# A minibinder against repressor protein C2

The target is repressor protein C2 from Enterobacterales.

Target sequence: MATLFTIENGNISYMTIDIHDRIRSKRKELMLTQNQVAKILGISRVSVTKWENGNSKPDGEHLHLLANVLNCSAEWLLYGEQSSNYDDSKLYHLPSVIMRRLPLLSWEQVSKWDGKTPIVEMDDIDTWMESMADTLPSGFMMLVKGDSMANPYGVPSIPDGSKILVDPEYSRIEDLNGKIVVIQLANSTEPTIKKLSIDGPNMYLLPLNPSFKIIEVNGDYVIKGRVTKIIQELL

Starting binder sequence: SDPERAARIARRIRRIALEARDLSERPRQRARQRLKAIIDNDVPPEGQSLEARTILADAVKLFNQIMQEGEEADRRRRRRS

All structures and changes in binding described here are computed predictions, not laboratory measurements.

## The end of helix 2 and the interface arginines

The first mutant changes Asp40 to Asn and Val43 to Ala in the starting binder. Asp40, in helix 2, hydrogen-bonds to target Gln36, while Val43, in the following loop, rests against target Lys39. Both also make backbone hydrogen bonds to that lysine. We would expect this mutant to bind more weakly than the template, meaning the best design so far. It has no reliable modelled pose, and the effects of the two substitutions cannot be separated.

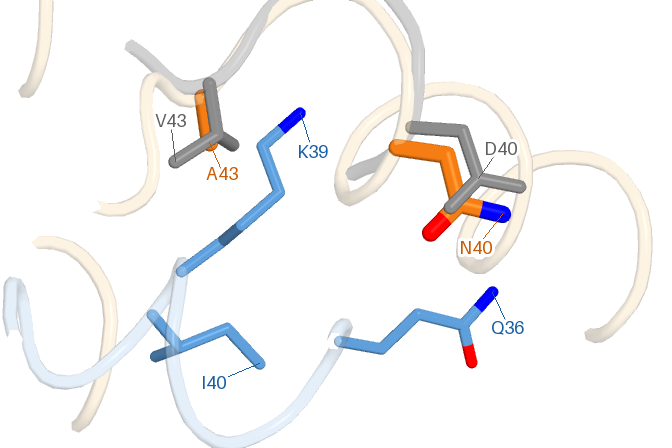
Asp40 to Asn and Val43 to Ala near target Gln36, Lys39 and Ile40, with old side chains gray, new ones orange and target residues blue. These views use one predicted model apiece and draw its polar contacts as dashes; the description keeps to bonds found in a majority of the models.

Arg15 to Ala, in binder helix 1, removes a side chain that forms a salt bridge with target Glu121. The prediction is that binding stays flat. The binder shifts, so that Ala15 meets target Trp128 and binder Leu18 leaves target Pro137. The salt bridge appears dispensable, but the template is unchanged.

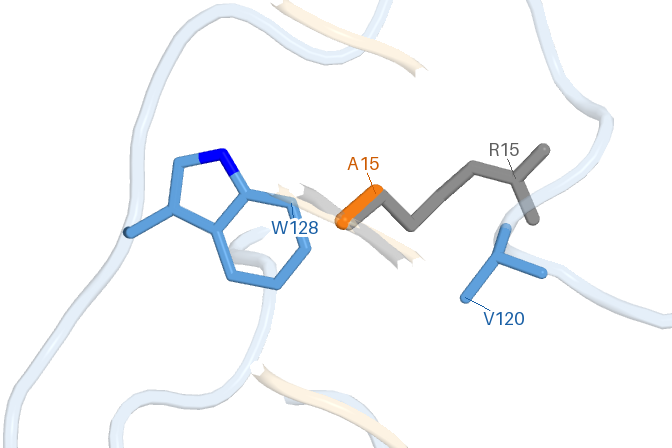
Arg15 to Ala, with target Val120 and Trp128.

Arg53 to Gln alters a helix 3 residue that lies against target Leu41 and Gly42 and hydrogen-bonds to the leucine's backbone. This sequence is predicted to bind with much the same tightness, and is not adopted. Gln53 keeps the hydrogen bond and touches target Leu41 and Leu65, while the binder loop gains contacts with target Gly42. A neutral donor seems sufficient here.

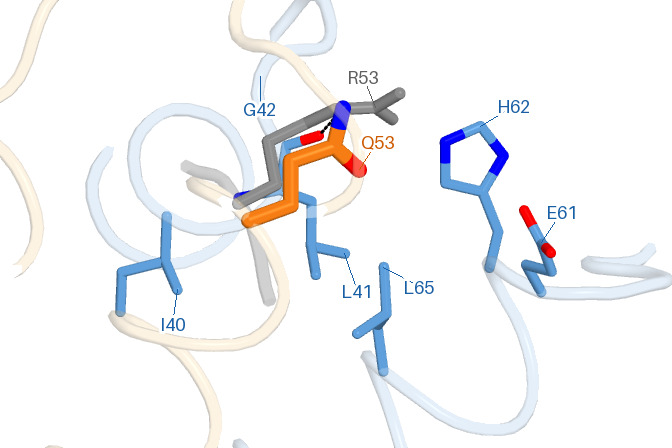
Arg53 to Gln, with target Leu41, Gly42, Glu61 and Leu65.

## The surface around target Leu32 and Ile40

Val60 to Trp enlarges a helix 3 side chain that sits against target Ile40 and Val69. Where this substitution is made, predicted affinity slips, so valine stays. No dependable pose emerges, but the indole ring may be too large for a space that suits valine.

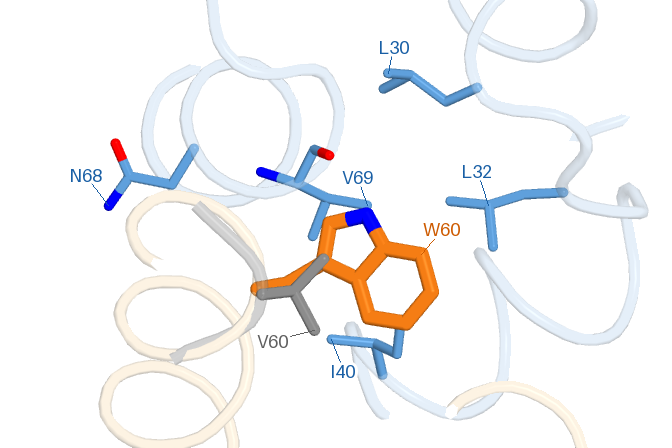
Val60 to Trp, with target Leu30, Leu32, Ile40 and Val69.

Lys36 to Phe replaces a helix 2 residue that lies along target Met31 and Gln36 and hydrogen-bonds to the methionine's backbone. The model says this strengthens the interface, and the mutant becomes the template. Phe36 gives up the hydrogen bond, keeps both neighbours and adds target Leu32. Covering this nonpolar patch with a ring is probably worth more than the lost polar bond.

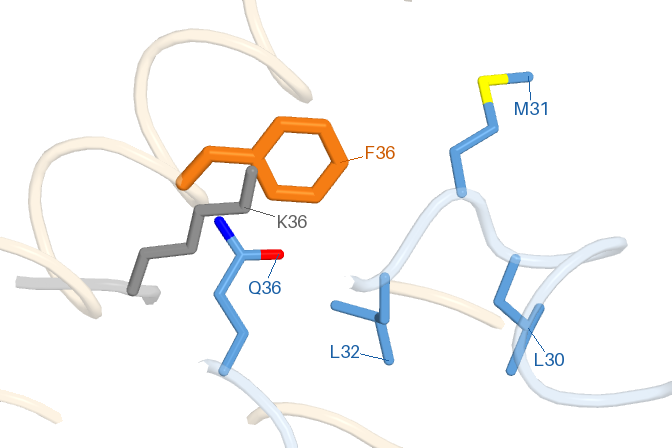
Lys36 to Phe, with target Met31, Leu32 and Gln36.

The next mutant combines Leu18 to Thr with Val60 to Phe. In this template, Leu18 of helix 1 has no consistent partner, while Val60 still meets target Ile40 and Val69. We would expect far weaker binding, and neither substitution is kept. The mutant cannot be placed with confidence. Crowding at position 60 would agree with the tryptophan result, although Thr18 may contribute.

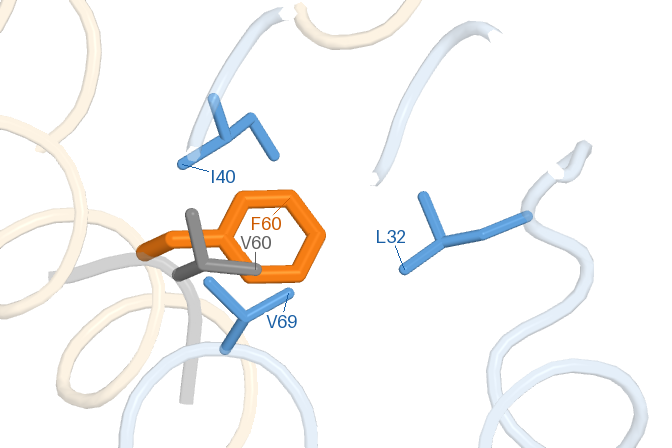
Val60 to Phe, with target Leu32, Ile40 and Val69.

## The loop and the faces of helices 1 and 3

Glu46 to Tyr changes a binder loop residue that rests on target Ile43 and Ser44. The computed call is that binding is flat, and the template stands. In a shifted pose, Tyr46 retains only the serine contact, which suggests that this site does not need an acid.

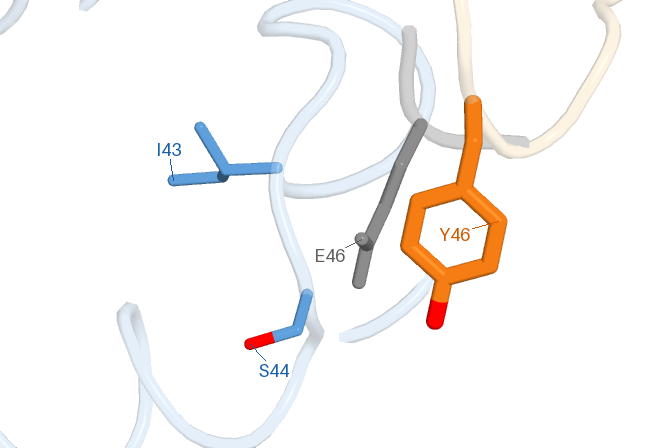
Glu46 to Tyr, with target Ile43 and Ser44.

Arg21 to Phe is paired with Lys61 to Gln. Arg21, in helix 1, makes no lasting contact, and Lys61, in helix 3, leans on target Asn68. The sequence containing both is predicted to bind about as tightly as the template, which is retained. As the pose adjusts, Phe21 grazes target Arg100, Gln61 spans target Asn68 and Asn71, and binder Leu18 reaches target Ile98. Glutamine, being long and polar, plausibly stands in for lysine.

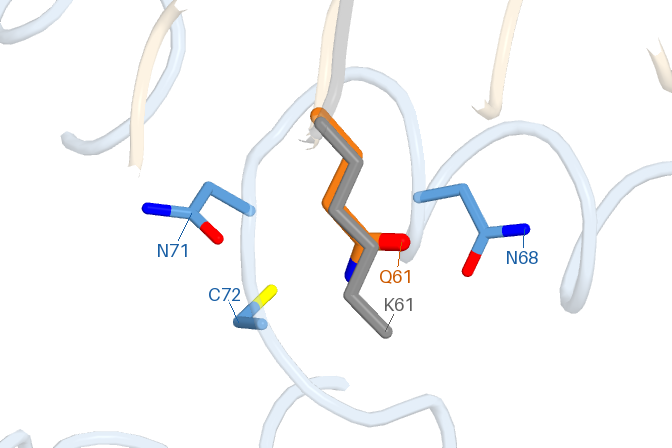
Lys61 to Gln, with target Asn68, Asn71 and Cys72.

Arg15 to Val returns to a helix 1 position that has no stable target contact in the present template. Modelled affinity slips, and the mutant is set aside. The pose moves, but Val15 also lacks a partner, so its contacts do not explain the loss. Since alanine is tolerated in the starting binder, valine's poorer fit to a helical backbone is one possible cause.

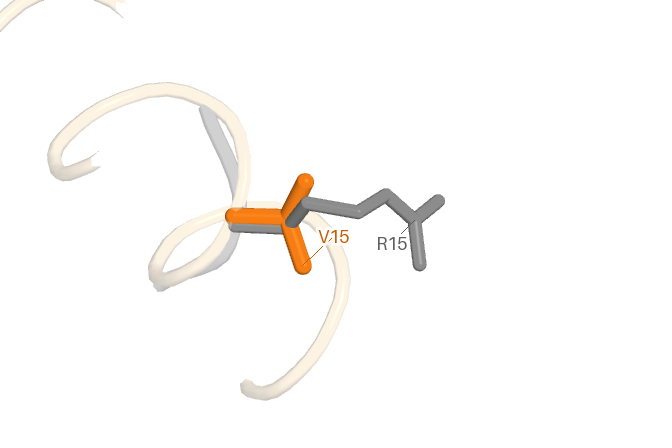
Arg15 to Val, with no target residue near enough to draw.

Glu19 to Arg comes together with Asn64 to Phe. Glu19, in helix 1, has no regular partner, whereas Asn64, in helix 3, touches target Leu30 and Asn71. The model says the pair strengthens the interface, and both enter the template.

Arg19 lies against target Glu121, and Phe64 adds target Leu32 to the asparagine's contacts. The binder also repositions, bringing its Leu18 onto target Trp128. Its Arg21 hydrogen-bonds to the backbone of target Arg101, close to the like charge of target Arg100, while contacts from binder Arg32 to target Met31 and binder Glu46 to target Ser44 lapse. A second ring on the nonpolar patch is a plausible source of the gain, but so is the new seating of helix 1.

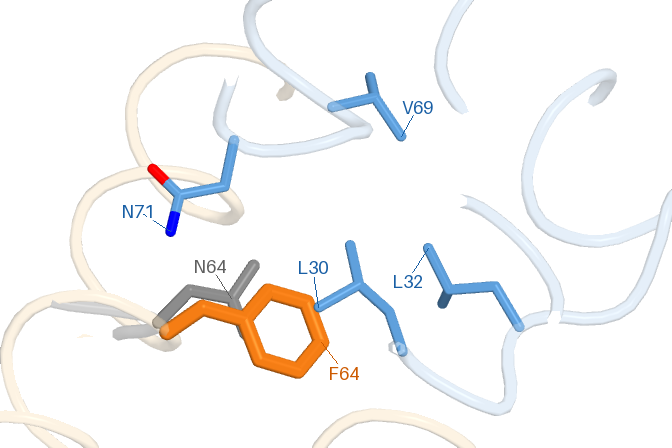
Asn64 to Phe, with target Leu30, Leu32, Val69 and Asn71.

## Around target Arg101 and Trp128, and the loop

Glu72 to Met alters a helix 3 residue that only brushes target Ile98. We would expect binding on par with the template's, so glutamate remains. Met72 finds no steady partner, and the position seems peripheral.

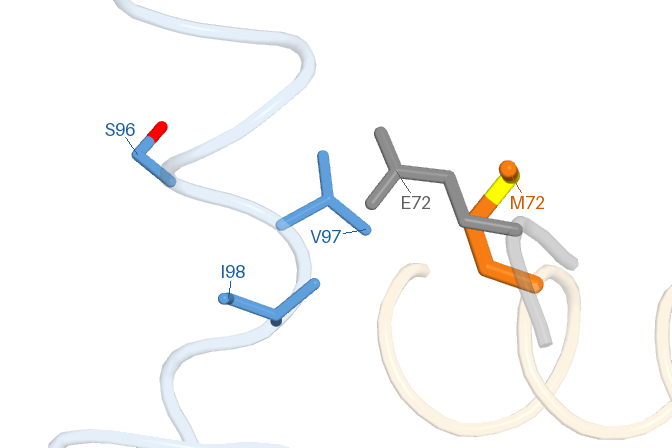
Glu72 to Met, with target Ser96, Val97 and Ile98.

Another mutant carries Arg11 to Glu and Phe36 to Met. Binder Arg11 makes no persistent contact, while Phe36 covers target Met31, Leu32 and Gln36. The prediction is that binding goes down, and the pair is dropped. Met36 loses target Met31, and the shifted binder gives up the contacts made by its Leu18 and Arg21. Methionine may cover the patch less well than a ring, though the charge reversal at position 11 could also matter.

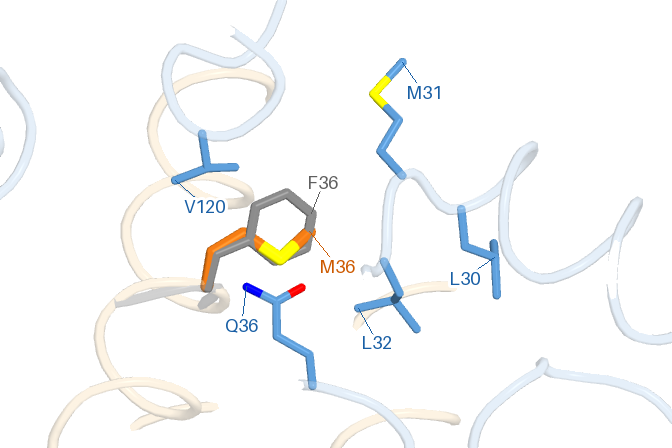
Phe36 to Met, with target Met31, Leu32 and Gln36.

Leu62 to Arg replaces a helix 3 side chain that rests against target Arg101. This sequence is predicted to bind more loosely, so leucine stays. Arg62 holds no stable contact, the pose changes, and binder Leu18 and Arg21 again lose their partners. Repulsion between the new charge and target Arg101 is a likely reason.

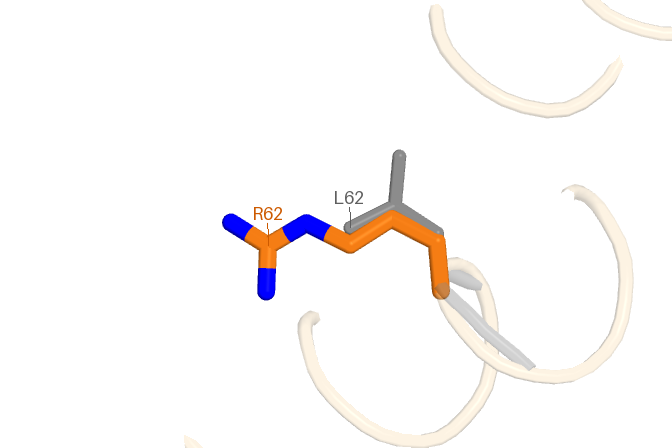
Leu62 to Arg, with no target residue within drawing range.

Glu46 to Asn revisits the binder loop, where the glutamate now just skims target Gly42. Computed affinity is preserved, and the template is unchanged. Asn46 makes the same faint contact, again suggesting that this side chain matters little.

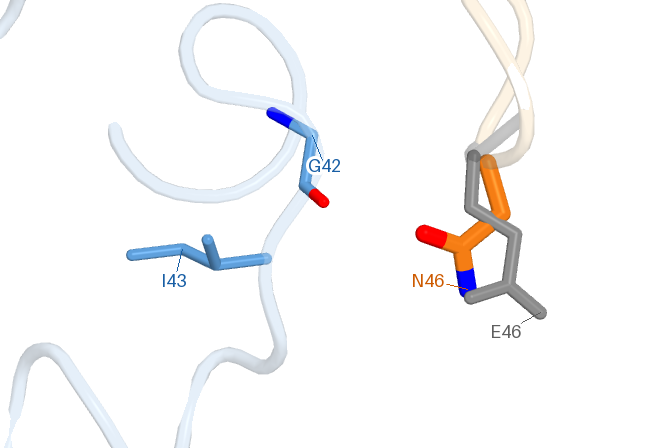
Glu46 to Asn, with target Gly42 and Ile43.

Leu18 to Tyr is combined with Gln65 to Tyr. Binder Leu18 sits on target Trp128, and Gln65, in helix 3, hydrogen-bonds to target Arg101. The model says the pair weakens the interface, and it is not carried forward. Tyr18 touches target Val120 and Trp128, but Tyr65 only grazes target Asn71 and Met99. Target Arg101 loses the hydrogen bond, its packing with binder Leu62 and its salt bridge with binder Glu69. Those losses may outweigh the added contact, although neither substitution is tested alone.

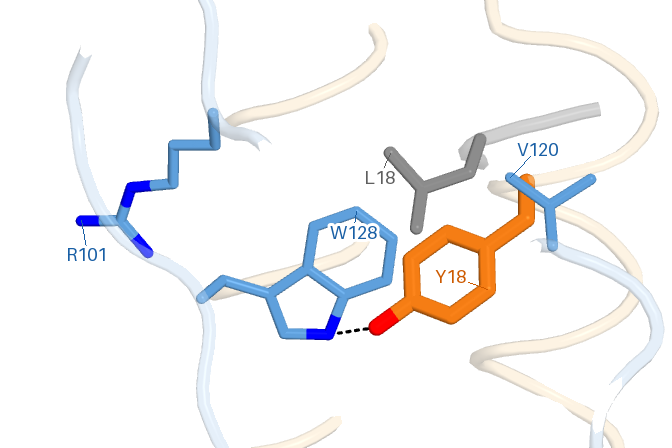
Leu18 to Tyr, with target Arg101, Val120 and Trp128.

## The loop prolines and the middle of helix 3

Pro45 to Gly changes a binder loop residue in light contact with target Lys39, Gly42 and Ile43. Swapped into the template, it is predicted to boost binding, and it is kept. Gly45 only brushes target Lys39 and Gly42, but binder Glu46 regains target Ser44. A more flexible backbone probably lets the loop settle against the target.

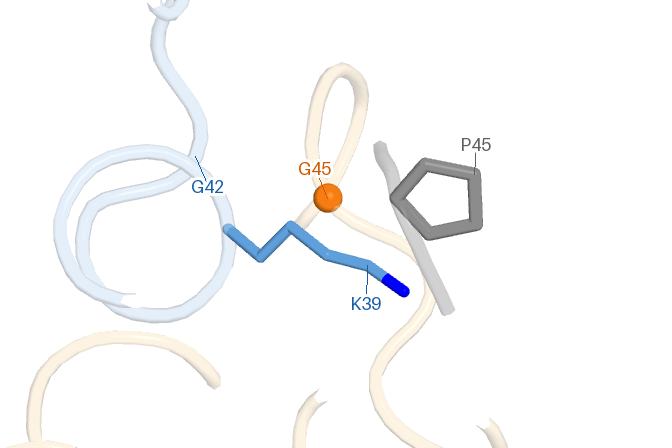
Pro45 to Gly, with target Lys39 and Gly42.

Pro44 to Tyr alters the adjacent binder residue, which scarcely reaches target Lys39. We would expect binding to match the template's, and proline stays. Tyr44 makes the same glancing contact. Binder Glu46 gains a hydrogen bond to the backbone of target Ser44, while binder Arg76 loses a salt bridge with target Asp134, and these changes may cancel.

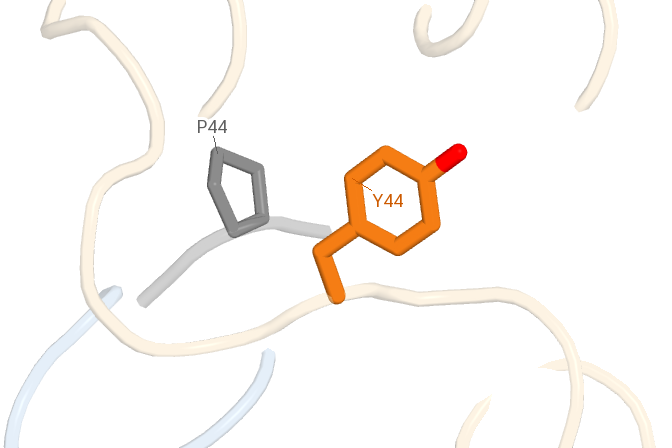
Pro44 to Tyr, with no target residue close enough to show.

Lys61 to Thr shortens a helix 3 side chain that now lies across target Asn68 and Asn71. The computed call is that binding is sharply down, so lysine is retained. Thr61 trades that packing for a hydrogen bond to the backbone of target Asn68, and binder Arg76 leaves target Ile98. Given the tolerated glutamine mutant, the position seems to need reach more than charge. Threonine's branching may also strain the helix.

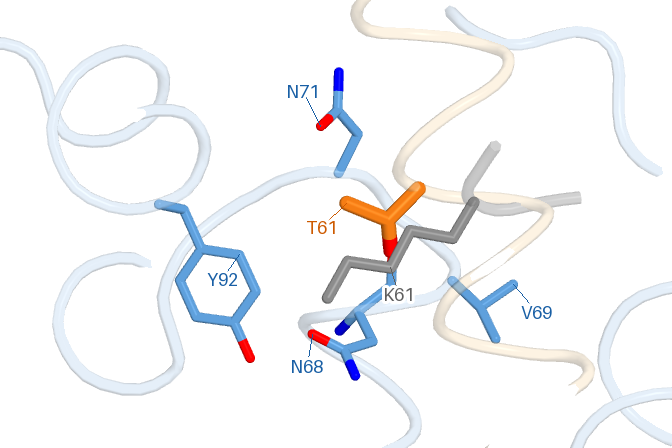
Lys61 to Thr, with target Asn68, Val69, Asn71 and Tyr92.

## The whole interface

The best design carries Glu19 to Arg, Lys36 to Phe, Pro45 to Gly and Asn64 to Phe. Its interface is confidently modelled, and its predicted binding is far stronger than the starting binder's.

Final binder sequence: SDPERAARIARRIRRIALRARDLSERPRQRARQRLFAIIDNDVPGEGQSLEARTILADAVKLFFQIMQEGEEADRRRRRRS

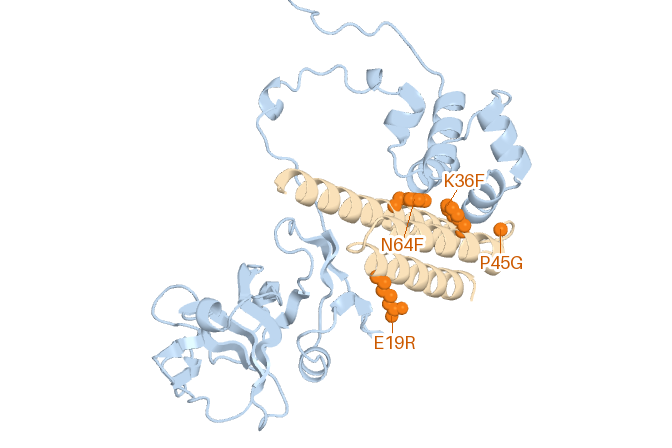
The final complex, with the target pale blue, the binder pale orange and the side chains that differ from the start as orange spheres.

The predictions favor a binder that covers target Leu30, Met31 and Leu32 with aromatic side chains. The evidence is direct for binder Phe36, whereas Phe64 is tested only together with Arg19. Nearby, they favor a compact nonpolar residue at binder position 60, against target Ile40 and Val69, and a long polar one at 61, across target Asn68 and Asn71.

The favored binder keeps Asp40 and Val43 against target Gln36 and Lys39, a flexible glycine at 45 and a hydrogen-bond donor at 53. It also meets target Arg101 with nonpolar Leu62 and acidic Glu69, and target Trp128 with Leu18. Binder positions 44, 46 and 72 tolerate the substitutions tried.

The predictions argue against large rings at binder position 60, a positive charge at 62, and short, branched replacements in the helices at 15 and 61. Methionine at 36 and tyrosine at 65 also deserve caution, though each appears only in a double mutant.